Scientist: The target is lachrymatory-factor synthase from lamiids: MAAQQLSKWEGKAIANLKGPKAEQVWPLFEDFFNFQKVLPTIDTCYQVKDGLTRCCARTLPPSSDGGESIIKWCHERLLAVDNIERCLTYEVLDNNMGIRSYVATFKVLSISDDIDDHELGCQIQWSFVADPIDGLTLEFFLGYVDSSLQSMAENIEKALEST

The starting minibinder is: MSFDRRLRRIFRRFFRYIRRARRRGRLARLDLSAFSRRAFGGGDRERNRAVLRFLSRAVEFFIFAGFSDERLERFVDRLVESAE

Co-folded model of the target and the binder:
Amino acid sequence: MAAQQLSKWEGKAIANLKGPKAEQVWPLFEDFFNFQKVLPTIDTCYQVKDGLTRCCARTLPPSSDGGESIIKWCHERLLAVDNIERCLTYEVLDNNMGIRSYVATFKVLSISDDIDDHELGCQIQWSFVADPIDGLTLEFFLGYVDSSLQSMAENIEKALEST
Amino acid sequence: MSFDRRLRRIFRRFFRYIRRARRRGRLARLDLSAFSRRAFGGGDRERNRAVLRFLSRAVEFFIFAGFSDERLERFVDRLVESAE
């Protein structure tokens, strides 16, 4: 009996940042083990022992009724970094959110006025390929990626504006 | 999964439930079984199980993402509008 081939999920989200230049934004993504600077709703980010993998986690405190806190987490392994193209590729390994065979790329591009070569801002692109997540739809996951990217963009704009 | 008018209503109720739970600090203690009993009543058991699996997984992503109420509302509205 031949094995069934599962359809891969593919998607891409784009966020445009007004003001921050690509040279200011890219180092935040390249600093792989400090991703909480990009997405501050993640309360933990640290390097695990293999030197290429980060653990990103969010912890909810116990409810007012007591009990244990809830931790959602994933391990993400760096696959490639290209500082010239400002492009970073990683995969998700172990996690407790049902993500499987997930590979993603972040790319930061300058947005410039071609006439006077003045940089107006930058664009972040987040693309992925993954196995379907049991129980979810691609539509939900695309929306999640897009909403997360917009949140990252807003946070970066705020953080760089205040420096 | 396909959405009819009943499922759209269930998802809007689910969003309100999530928002209220977050405001009360009870997001870690969501009782999806109780919610599903109130929201589904009867109907197709296999479809209701599929919806419950979806809601359960969706909560995990909402927990991890930590979206603001406004972002969560826009996300849910878009999801409900695009489902047919």

Colleague: Every structure and binding effect here is predicted; no binder has been made or tested.

Scientist: What happens with binder mutations R to K at position 57, F to Q at 61 and A to M at 83?

Colleague: Predicted affinity is far lower, with no reliable placement of the binder. In the starting design, helix 3 sets F61 among hydrophobic target residues, including M97, I99, L136 and Y144, while R57 hydrogen-bonds to the target's backbone. Polar glutamine probably suits that patch poorly.

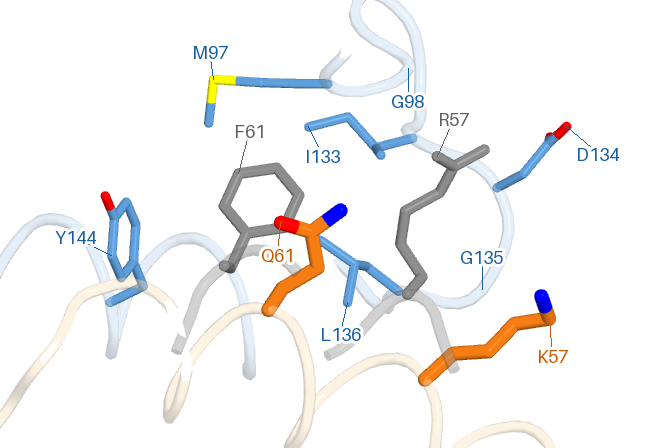
F to Q at 61 and R to K at 57 near target M97, L136 and Y144, with old side chains gray, new ones orange and target residues blue. Dashes in these pictures mark polar contacts in a single prediction; only those that persist from model to model count as bonds in the text.

Scientist: And F to K at 54, F to W at 61 and L to K at 79?

Colleague: The calculation strongly disfavors them. The binder shifts, though W61 keeps the hydrophobic contacts. Both lysines abandon target F140, and K54's new salt bridge to target D134 apparently cannot compensate.

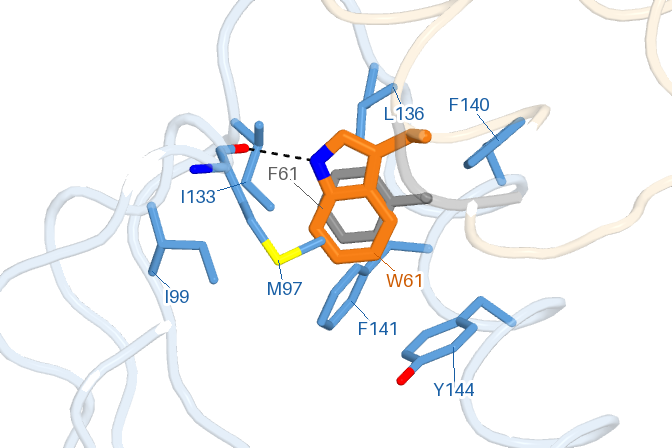
F to W at 61 beside target M97, F140 and Y144.

Scientist: What about R to P at 29, R to S at 53 and R to Y at 71?

Colleague: They are expected to hurt badly, and the binding position becomes uncertain. Removing R71's salt bridge to target E154 and R29's hydrogen bond to target S63 may both matter.

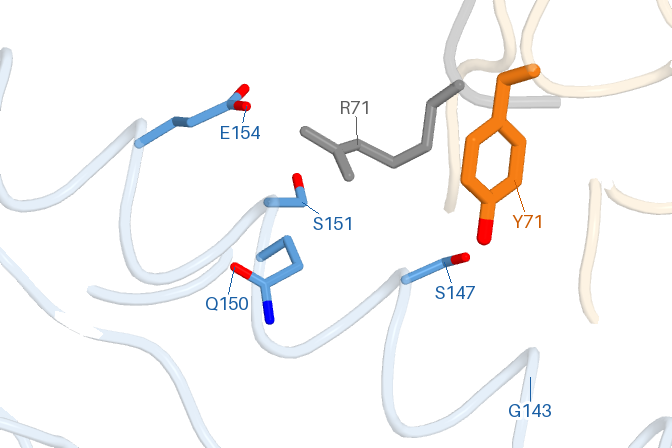
R to Y at 71, overlaid on the earlier pose, near target S147 and E154.

Scientist: Next, L to Y at 27, A to F at 58 and F to Y at 61?

Colleague: The modelled interaction gets much weaker. Positions 27 and 58 keep their partners. Y61 hydrogen-bonds to target M97's backbone but loses I99, I133 and F140, suggesting its hydroxyl fits awkwardly.

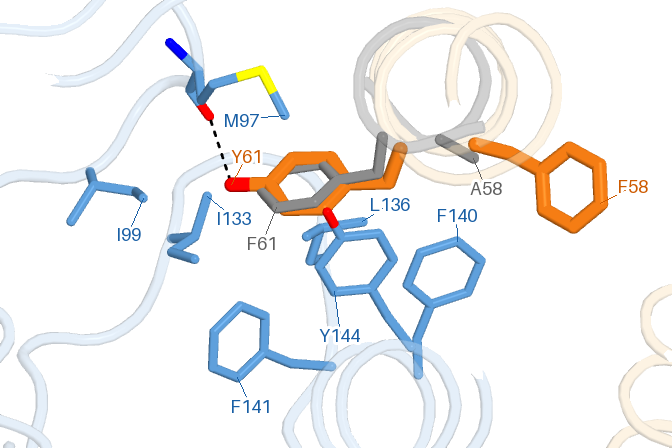
F to Y at 61 and A to F at 58 near target M97, I99 and F140.

Scientist: How about M to N at 1, L to E at 27 and E to D at 60?

Colleague: Predicted affinity is higher, making this mutant the current lead. The shorter D60 keeps the salt bridge to target K72, E27 still touches target L60, and N1 has no lasting contact. Elsewhere, binder R8 pairs with target E139 and binder F11 meets target F140. No single mutation can take the credit.

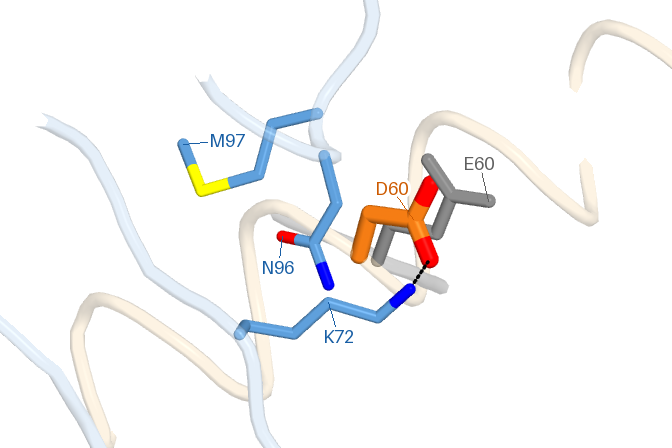
E to D at 60 beside target K72, N96 and M97.

Scientist: From there, A to V at 28, F to R at 61 and I to D at 63?

Colleague: These are heavily disfavored by the calculation. The binder moves, and D63 pairs with target R58, but V28 loses target I70 and R61 gives up most of the hydrophobic patch, where a charge is probably costly.

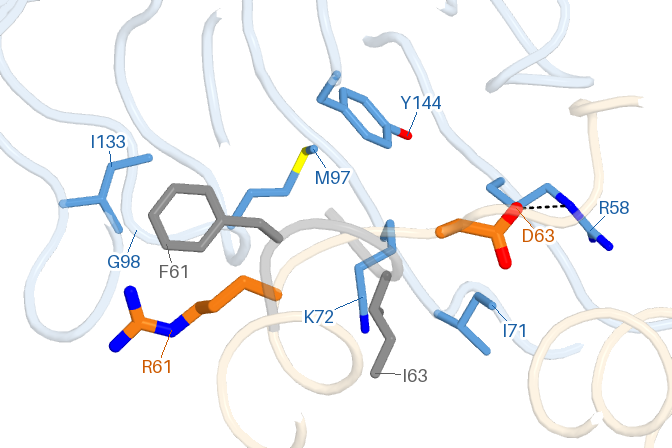
F to R at 61 and I to D at 63 near target R58 and M97, with the old binder overlaid on the new pose.

Scientist: Take R to I at 57, F to I at 61 and S to Y at 82.

Colleague: The modelled interaction is far weaker, with no dependable pose. Branched isoleucine may not fill the space of F61's ring, and the mutant also removes S82's hydroxyl, which bonds to target E139.

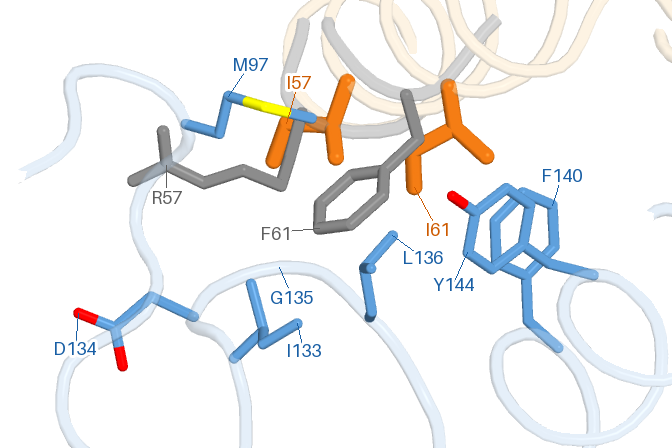
F to I at 61 and R to I at 57 near target M97, I133 and L136.

Scientist: What of A to I at 58, F to I at 64 and L to F at 79?

Colleague: Predicted affinity falls sharply. Positions 58 and 79 keep their neighbors, but I64 loses target I42, C56, W73 and C74. Helix 3 seems to need a ring's reach here.

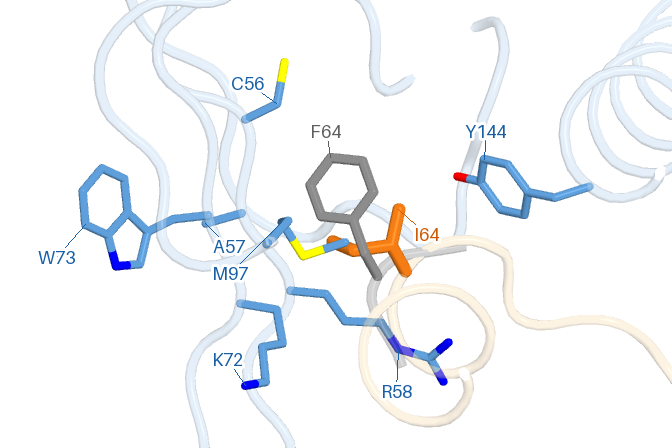
F to I at 64 near target C56, K72 and W73.

Scientist: And A to I at 28, I to L at 63 and R to Y at 78?

Colleague: That combination is expected to hurt considerably. L63 only grazes target R58, L60 and K72, losing isoleucine's snug fit and backbone hydrogen bond. I28 leaves target I70, and Y78 cannot keep the salt bridge to target D146.

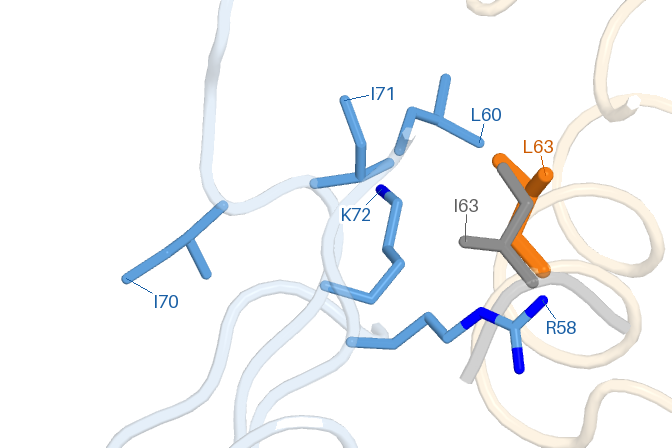
I to L at 63 beside target R58, L60 and K72.

Scientist: Suppose G to N at 25, F to V at 61 and A to S at 65?

Colleague: The calculation disfavors this strongly and finds no trustworthy pose. Valine is plausibly too small to span F61's patch, though the other mutations may contribute.

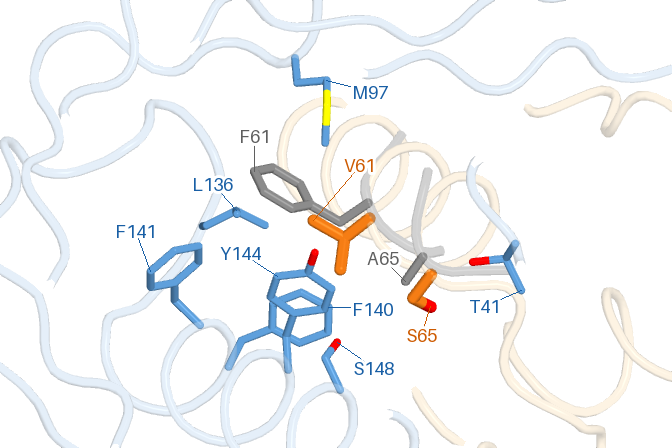
F to V at 61 and A to S at 65 near target T41, M97 and Y144.

Scientist: Then R to N at 53, F to W at 61 and R to Q at 78?

Colleague: Predicted affinity is much lower. W61 retains phenylalanine's partners, and position 53 stays peripheral. Neutral Q78 loses its links to target D146 and S147, a possible cause, although tryptophan's bulk could matter too.

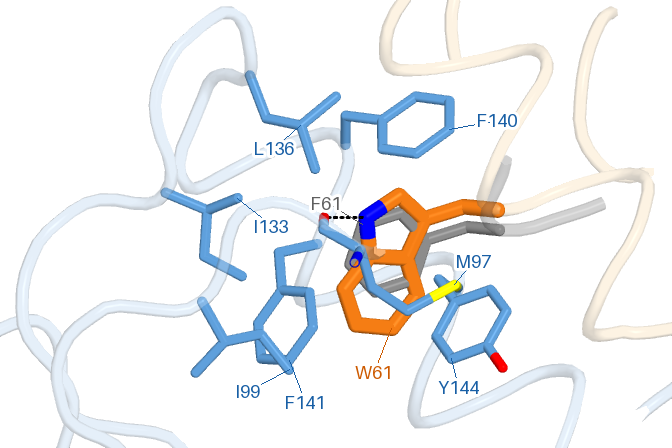
F to W at 61 among target I99, F141 and Y144.

Scientist: How do A to R at 28, D to E at 60 and L to V at 79 fare?

Colleague: The modelled interaction gets weaker. R28 adds hydrogen bonds to the backbone of target G66 and E68, and E60 still pairs with target K72, while V79 loses target E139. These contacts don't clearly explain the decline.

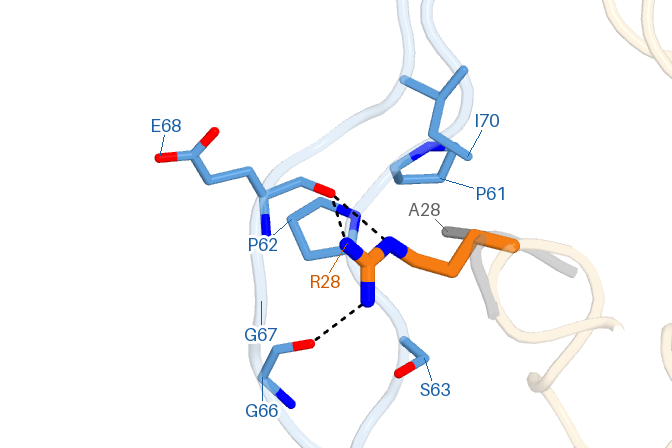
A to R at 28 beside target P62, G66, E68 and I70.

Scientist: Consider F to L at 11, A to N at 28 and A to N at 65.

Colleague: They are expected to help, and this becomes the current lead. Loop residue N28 keeps target I70, adds P62 and hydrogen-bonds to E68's backbone. N65, ending helix 3, reaches target L39 and hydrogen-bonds to Y144 and S148. These small amides may outweigh L11's loss of target F140.

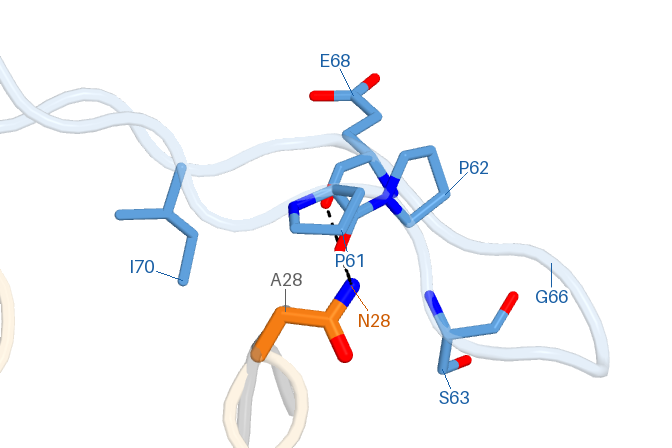
A to N at 28 beside target P62, E68 and I70.

Scientist: On that background, F to Y at 64, S to P at 68 and L to V at 79?

Colleague: Predicted affinity drops steeply. Y64 keeps most partners but loses target W73, and the shorter V79 slips off target F140. Proline makes no lasting contact, though it might strain the binder's loop.

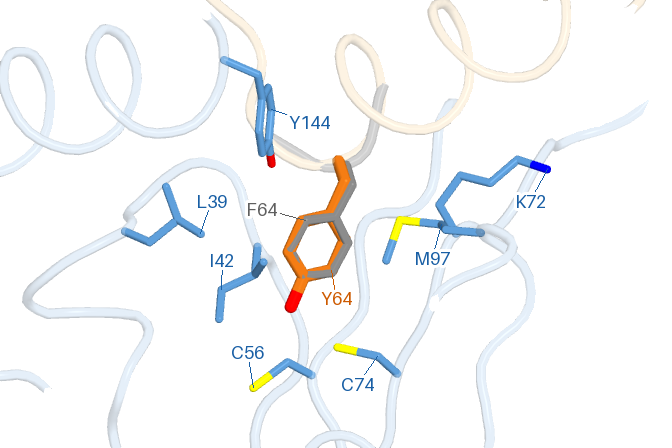
F to Y at 64 near target I42, C56 and C74.

Scientist: And Y to A at 17, F to L at 61 and F to Y at 64?

Colleague: This mutant is disfavored by the calculation. Position 17 lies outside the interface. L61 keeps only target F141 and Y144, and Y64 again misses W73, so reduced hydrophobic contact is a likely cause.

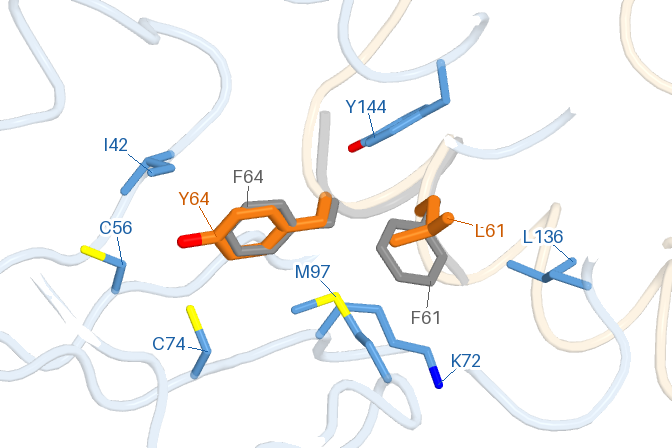
F to Y at 64 and F to L at 61 near target C56, M97 and Y144.

Scientist: What about R to L at 26, F to Y at 62 and R to D at 74?

Colleague: The modelled interaction weakens greatly. L26 forfeits the salt bridge to target D65, and Y62 leaves target F140. D74 might also be repelled by nearby target E154.

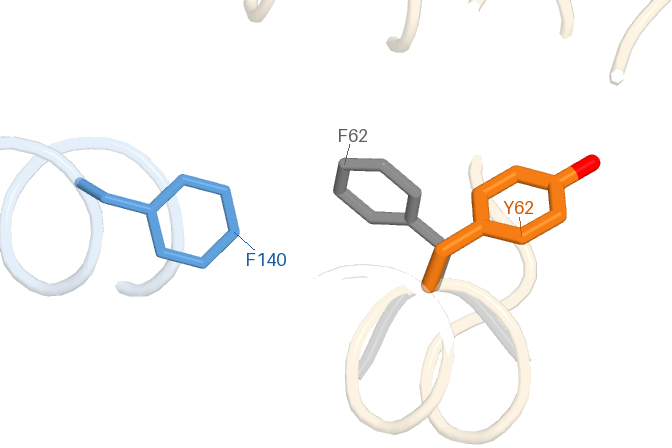
F to Y at 62 with target F140.

Scientist: Which design comes out best?

Colleague: The current lead, carrying N1, L11, E27, N28, D60 and N65. Its interface is confidently modelled, and its predicted affinity is far above the start's: NSFDRRLRRILRRFFRYIRRARRRGRENRLDLSAFSRRAFGGGDRERNRAVLRFLSRAVDFFIFNGFSDERLERFVDRLVESAE

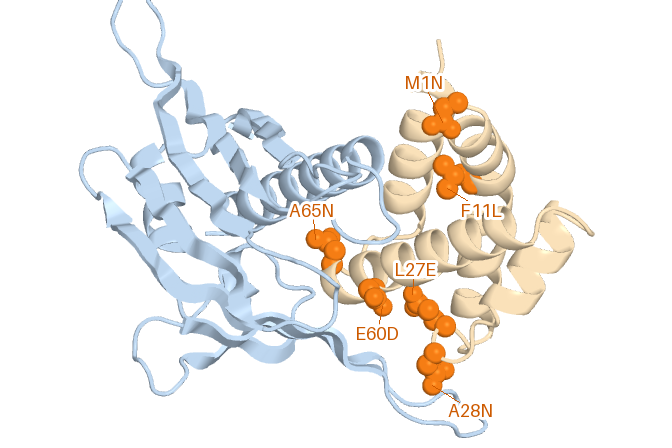
The final complex, target pale blue and binder pale orange, with side chains that differ from the start as orange spheres.

Scientist: So what does this target want?

Colleague: The predictions favor a hydrophobic center: binder F61 against target M97, I99 and Y144, F64 against C56 and W73, I63 against L60, and F54, F62, F75 and L79 around F140. Around that, they favor binder arginines at 26, 71 and 78 facing target D65, E154 and D146, an acid at 60 facing K72, and hydrogen-bonding asparagines at 28 and 65.

They argue against charging or shrinking the central side chains, or removing those salt bridges. Even other aromatics at 61 or 64 appear only in mutants predicted to bind more weakly. Since the mutations come in groups, each single-position preference remains an inference.